Client: The target is a bacterial addiction module toxin of the HicA family: MGLLSGLSYRDIARKLRVAGFEFDRTAKGSHEIWRNKLDGRRTTVPHHPGTLPEGTVRAIIRQAGLSVSEFIDL

The starting design is a 73-residue minibinder: GESEEERRERLAREAMRRTAELLRLARESGDRSLFRRAERAARRAMRRMRFSPAVRRIFRRALRAARRELARQ

A model of the two together, with the target as the first chain:
Amino acid sequence: MGLLSGLSYRDIARKLRVAGFEFDRTAKGSHEIWRNKLDGRRTTVPHHPGTLPEGTVRAIIRQAGLSVSEFIDL
Amino acid sequence: GESEEERRERLAREAMRRTAELLRLARESGDRSLFRRAERAARRAMRRMRFSPAVRRIFRRALRAARRELARQ
């Protein structure tokens, strides 16, 4: 449960870039669409100050097509 | 400058961009030889750069998806 606590937008964006995702466009409510051109996957990332809720981080990881252990290792 | 970790991350992103461009061209043209070049480039990068499991999974997943798409053409 605590494995994904304390991750900020900057932490998430860095890991996503290493995994081949790049910012694509802004969506509603300060959410950003990030896209991986290798496989066409997208994931939605809220751009807020502070740390993201753990459930939100889990959703980002799932949409990116990664496991939690893979994401932590980025 | 750049730390060894930052360099490996940068090189990984560069390899992904090159592979993605070849895959895009292969899909647009239906050219299976471009797909095989992308596949070889991705495998070489994965061996040489010791990518994390996440990065290797993303390369393999992308190659599978492109192969399936080209097989339908």
């Amino acid at each position: 449960m605590g494995l994904l606590s304390g991750l900020s937008y900057r932490d998430i964006a860095r890991k996503l870039r290493v995994a081949g995702f790049e910012f694509d466009r802004t969506a509603k409510g300060s959410h950003e669409i990030w896209r991986n051109k290798l496989d066409g996957r997208r994931t939605t990332v809220p751009h807020h100050p502070g740390t993201l809720p753990e459930g939100t981080v889990r959703a980002i990881i799932r949409q990116a097509g990664l496991s939690v252990s893979e994401f932590i290792d980025l | 400058g750049e730390s060894e970790e930052e360099r490996r991350e940068r090189l990984a992103r560069e390899a992904m961009r090159r592979t993605a461009e070849l895959l895009r061209l292969a899909r647009e043209s239906g050219d299976r030889s471009l797909f095989r070049r992308a596949e070889r480039a991705a495998r070489r990068a994965m061996r040489r750069m010791r990518f994390s499991p996440a990065v290797r999974r993303i390369f393999r997943r992308a190659l599978r998806a492109a192969r399936r798409e080209l097989a339908r053409q």

Where do they meet?

Consultant: Binder helices 1 and 3 cover a hydrophobic patch formed by target V18, A19, L38, L66 and L74. Charged target residues, including R14, E22, D39 and E70, border it. Structures and outcomes alike are computed, so every judgment of binding rests on a predicted interface, with no measurement behind it.

Client: What happens to the binder with M16G, T19V and P53R?

Consultant: M16 rests on target A19 and G20, T19 meets target L38, and P53 grazes target E70. Predicted affinity is lower than at the start. The variant has no reliable placement, perhaps because glycine removes packing and loosens helix 1.

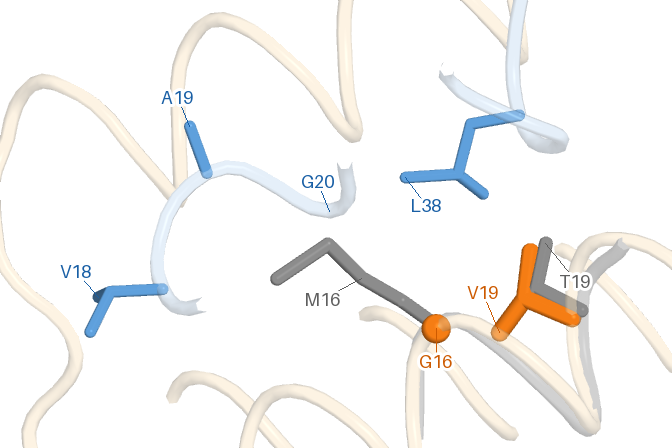
M16G and T19V near target V18, A19, G20 and L38, with old side chains gray, new ones orange and target residues blue. Here and below, any dashes link polar atoms that lie close in one sampled model; a bond that most other predictions lack is treated as absent in the text.

Client: And E9F, A54L and R57T?

Consultant: E9 and R57 form salt bridges with target R14 and E70 respectively, while A54 sits against target E70 and L74. This variant is expected to be a weaker binder. Its position is uncertain, and removing two charge pairs is a plausible cause.

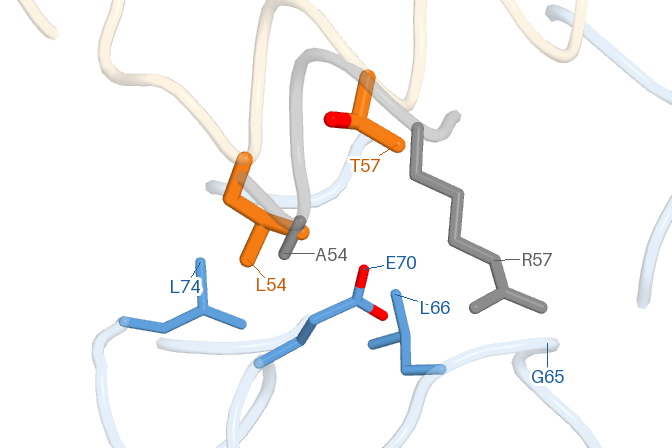
A54L and R57T beside target G65, L66, E70 and L74.

Client: What about R13P with M16A?

Consultant: R13 lies against target R17, and M16 covers target A19 and G20. Predicted affinity is far lower, with no dependable contacts to read. Proline probably disrupts helix 1, and alanine lacks methionine's reach.

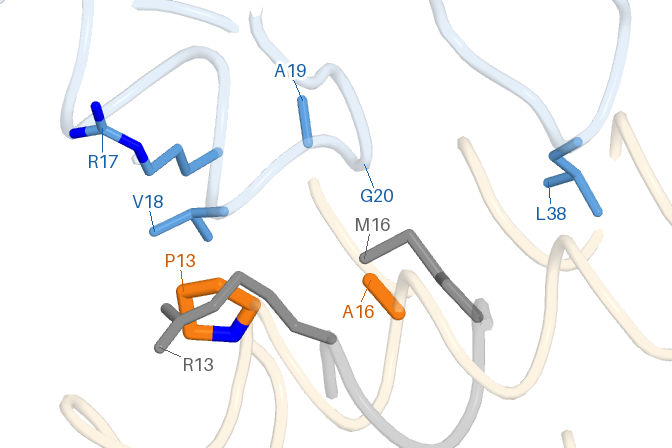
R13P and M16A near target R17, A19 and G20.

Client: How does the step with R13Y and L23R fare?

Consultant: R13 leans on target R17, while L23 only brushes target L38. The result is expected to be a much weaker binder. No clear arrangement emerges. A rigid ring may substitute poorly for flexible arginine, or a charge may be unwelcome near the target's leucine.

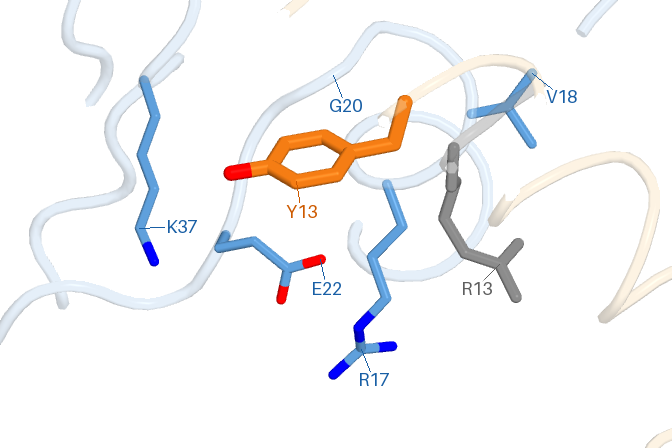
R13Y with target R17, V18, G20, E22 and K37.

Client: What do M16K and R61D do?

Consultant: M16 contacts target A19 and G20. R61 pairs with target D39 and hydrogen bonds to the backbone of target A64 and G65. Predicted affinity is much lower, and the complex is unresolved. Lysine would bring charge onto a nonpolar patch, while aspartate could repel target D39.

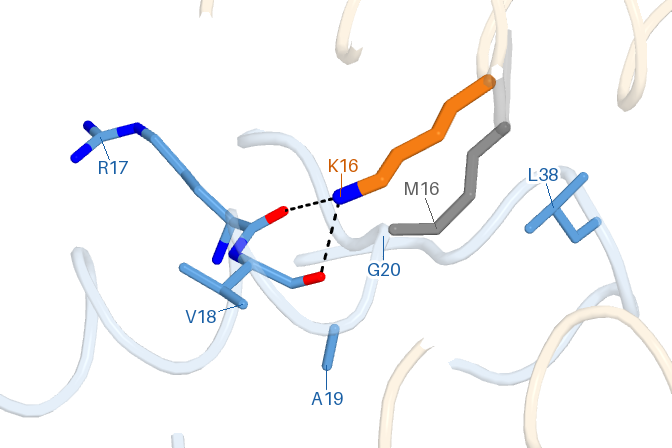
M16K facing target V18, A19, G20 and L38.

Client: Suppose the edits are R13D, R27Y and A62M?

Consultant: R13 touches target R17, R27 skims target L38, and A62 nestles against target L38 and D39. This is expected to be a far weaker binder. Its placement is unreliable, though methionine may simply be too large for alanine's space.

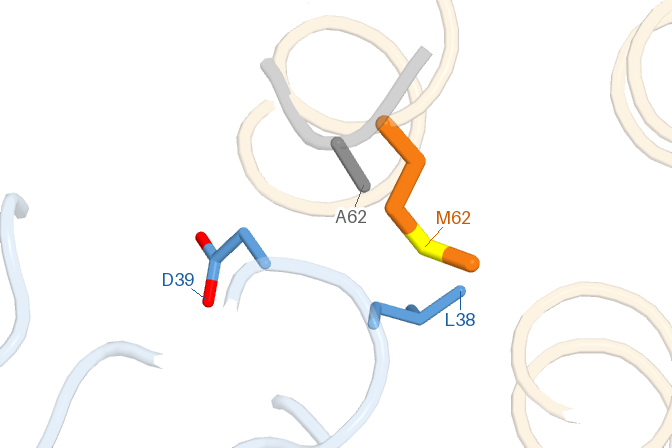
A62M laid onto the earlier design's pose, beside target L38 and D39.

Client: And L23K, V55E and F59N?

Consultant: V55 meets target V18, while F59 and, faintly, L23 meet target L38. Predicted affinity falls far lower. The binder finds no settled position, plausibly because three hydrophobic side chains become polar ones that are costly to bury.

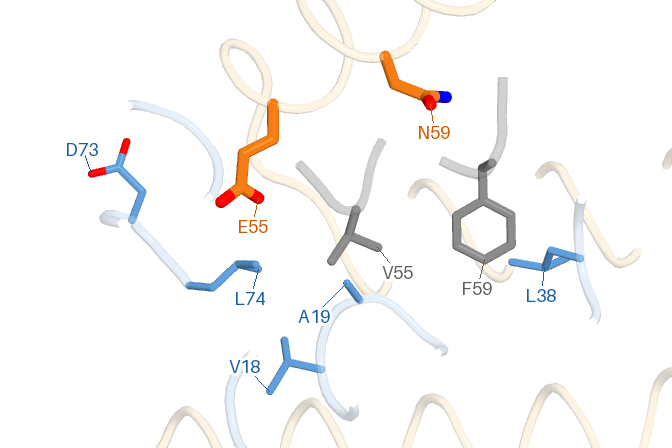
V55E and F59N overlaid on the earlier pose, near target V18, L38 and L74.

Client: What comes of R13D, R27V and F59W?

Consultant: R13 rests against target R17, and F59 against target L38, which R27 hardly reaches. Predicted affinity is lower, so the start remains the best design so far. Without a trustworthy complex, I can only suggest that tryptophan is too bulky or that aspartate weakens the helix.

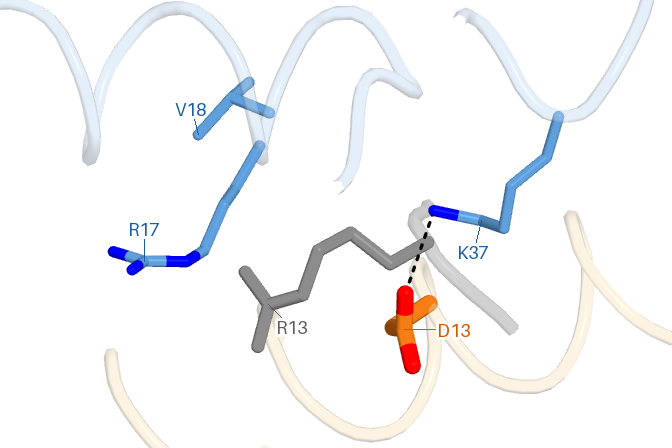
R13D near target R17, V18 and K37.

Client: How about E9D, R17A and R18E?

Consultant: E9 pairs with target R14 and touches target V18. Binder R17 pairs with target E22, and R18 has no steady partner. This variant is expected to be a stronger binder, and all three edits carry forward.

D9 keeps both contacts, while A17 just grazes target K37. R57 gains packing against target E70, but T19, I58 and A62 lose it with target L38, A19 and D39 respectively. These contacts don't clearly explain the gain, though the bridge to target E22 appears dispensable.

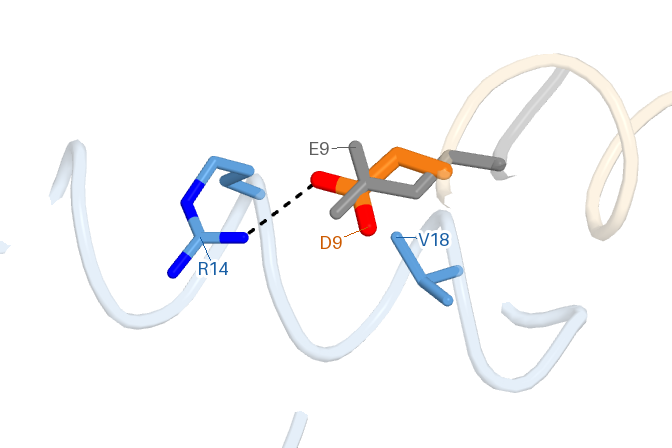
E9D beside target R14 and V18.

Client: From there, what do M16R, A20R and A62N give?

Consultant: All three original residues touch target L38. M16 also covers target A19 and G20, and A20 meets target K37. Predicted affinity is far lower than for the best design so far. No credible docking results, possibly because the arginines crowd a close fit and add positive charge near target K37.

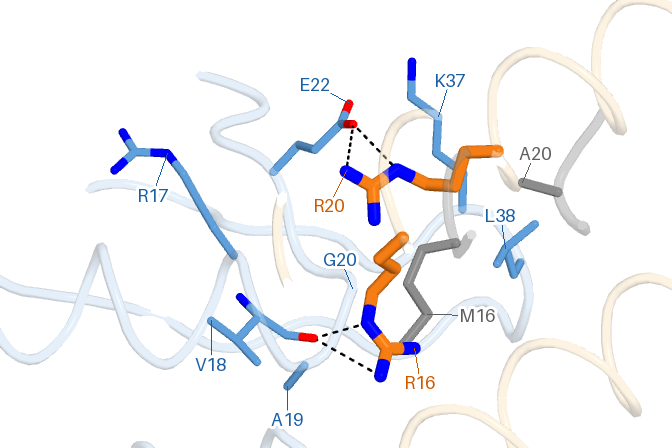
M16R and A20R near target A19, G20, K37 and L38.

Client: And the step with R13K, L23K and I58T?

Consultant: R13 contacts target R17, L23 brushes target L38, and I58 presses on target L66. The design is expected to be a much weaker binder. Its contacts are uncertain, but losing hydrophobic surface at binder positions 23 and 58 could be responsible.

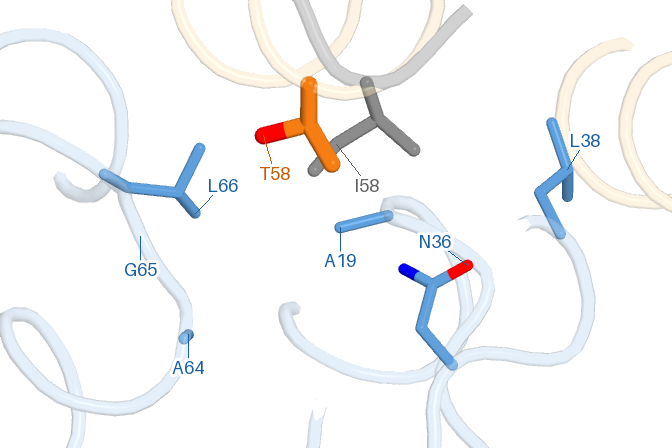
I58T placed on the earlier pose, near target A19, L38 and L66.

Client: What about A54L with I58E?

Consultant: A54 fits against target L66, E70 and L74, and I58 shares target L66. Predicted affinity is much lower, with no convincing binding mode. Leucine may overfill a tight spot, and glutamate would bury a charge against nonpolar surface.

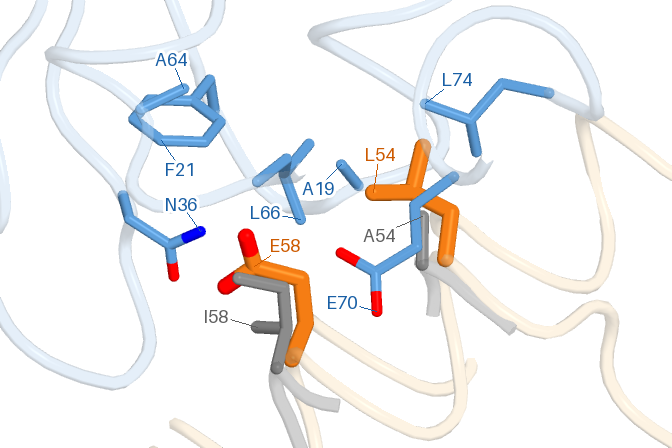
A54L and I58E superposed on the earlier pose, with target L66, E70 and L74.

Client: How do A20V, R27Y and P53A turn out?

Consultant: A20 sits against target K37 and L38. R27 lightly touches target L38, as P53 does target E70 and D73. The combination is expected to be a far weaker binder. It cannot be placed reliably. Branched valine may hold the surfaces apart, or losing proline may alter the start of helix 3.

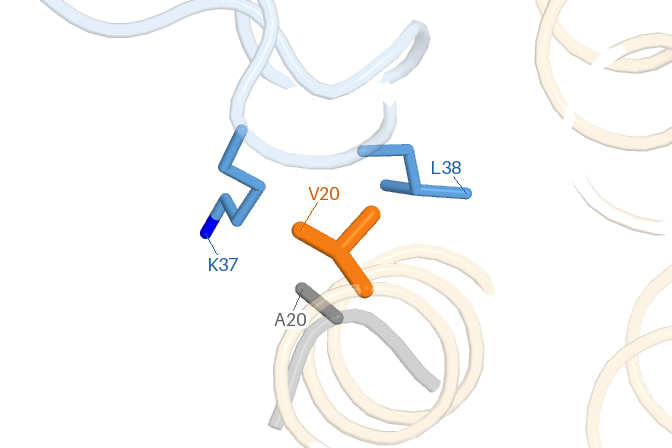
A20V laid onto the earlier pose, beside target K37 and L38.

Client: What happens with E5K, E21A and A66R?

Consultant: E5 scarcely reaches target R14, and neither E21 nor A66 has a steady target contact. Predicted affinity is higher, making this the best design so far, with all three edits kept.

K5 now lies near target R14, a like charge, while A21 and R66 still lack steady partners. The contacts don't explain the improvement, which might arise within the binder's own helices.

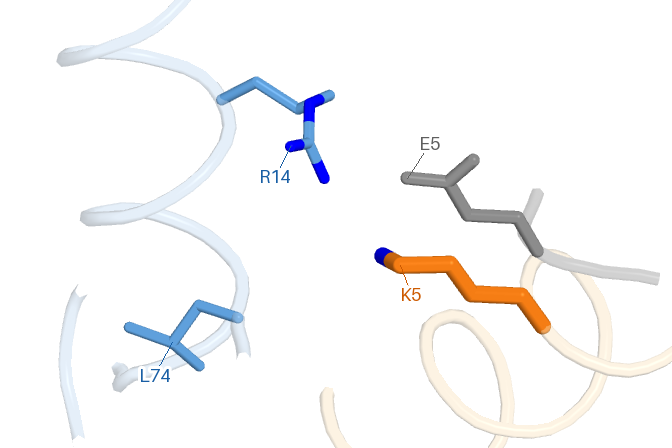
E5K with target R14 and L74.

Client: And A54N with I58K on that design?

Consultant: Both original residues touch target L66, and A54 also meets target E70 and L74. This is expected to be a much weaker binder. The complex is poorly defined, consistent with polar side chains being ill suited to those target leucines.

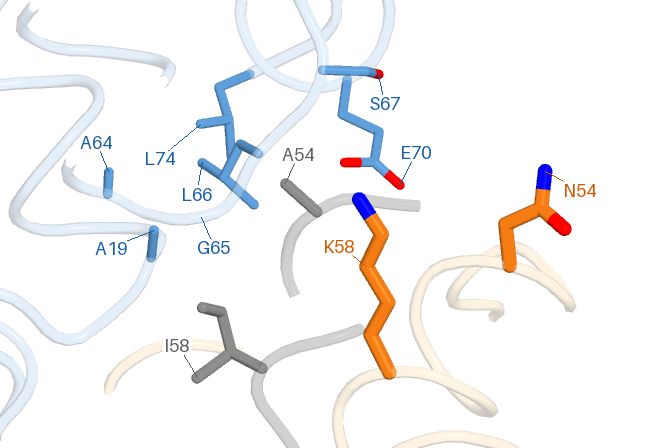
A54N and I58K overlaid on the earlier pose, near target L66, E70 and L74.

Client: What do D9I, P53H and R57Y do?

Consultant: D9 bridges to target R14 and R57 to target E70, while P53 skims target E70 and D73. Predicted affinity is far lower.

I9 has no steady contact, H53 remains marginal, and Y57 lies against target L66 and E70. M16, T19 and I58 gain packing, while A54, V55 and F59 lose some. The new packing probably cannot replace the two salt bridges.

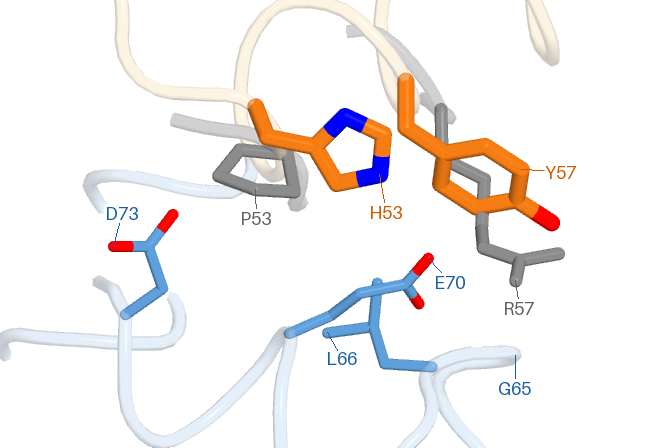
R57Y and P53H near target G65, L66, E70 and D73.

Client: How about M16T, I58L and A62H?

Consultant: M16 spans target A19, G20 and L38, I58 meets target L66, and A62 meets target L38. The variant is expected to be a far weaker binder, and its orientation is unclear. Threonine may be too short and histidine too large, so the conservative leucine edit cannot be judged alone.

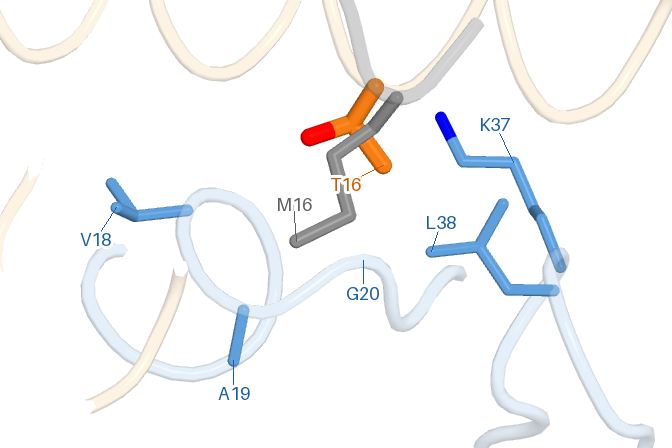
M16T facing target A19, G20 and L38.

Client: And A20G with F59L?

Consultant: A20 rests on target K37, and F59 on target L38. Predicted affinity is far higher than for the best design so far, and both edits stay.

Binder G20 only brushes target K37 and L38, while L59 keeps the contact with target L38. A17 now settles against target K37, T19 regains target L38, and A54 makes a backbone hydrogen bond with target D73. A54, V55 and R57 lose packing with target L66, V18 and E70 respectively. Smaller residues plausibly let the helices reseat around target K37 and L38, though neither edit can take the credit alone.

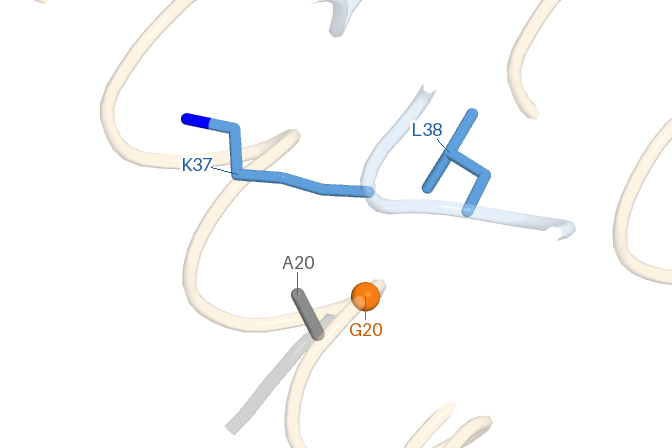
A20G beside target K37 and L38.

Client: Which design is the best overall?

Consultant: The one carrying E5K, E9D, R17A, R18E, A20G, E21A, F59L and A66R. Its interface is confidently predicted, and it is expected to be a far stronger binder than the start. Its sequence is: GESEKERRDRLAREAMAETGALLRLARESGDRSLFRRAERAARRAMRRMRFSPAVRRILRRALRARRRELARQ

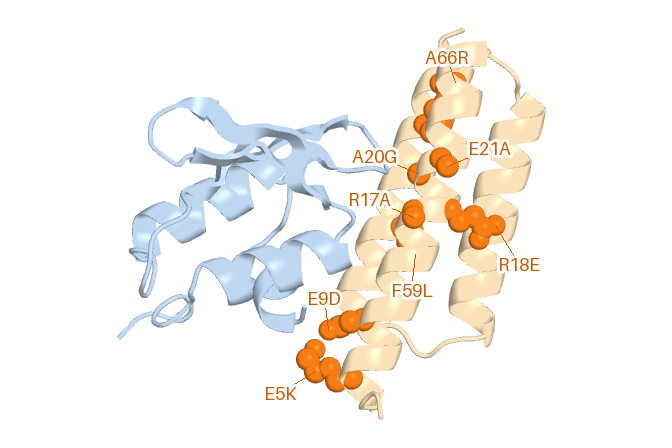
The whole final complex, with the target pale blue, the binder pale orange and side chains that differ from the start as orange spheres.

Client: What does this target want from a binder?

Consultant: The predictions favor a close, largely nonpolar fit around target L38, supplied by binder M16, T19, L23, L59 and A62. M16 also reaches target A19 and G20, while I58 covers target A19, L66 and L74. That suggests a long, flexible hydrophobe at binder position 16 and medium aliphatic side chains at 23, 58 and 59. Where the surfaces approach closely, small residues are favored: glycine at 20 and alanine at 17, 54 and 62.

At the rim, the predictions favor an acid at binder position 9 for target R14, and arginines at 57 and 61 for target E70. Binder R13 stays against target R17, while S52 and A54 hydrogen bond with target D73.

They disfavor charges at binder positions 16, 23, 55 and 58, added bulk at 20, 54 and 62, proline within helix 1, and trading the salt bridges at 9 and 57 for packing. Every step combines edits, so each preference at a single position remains an inference.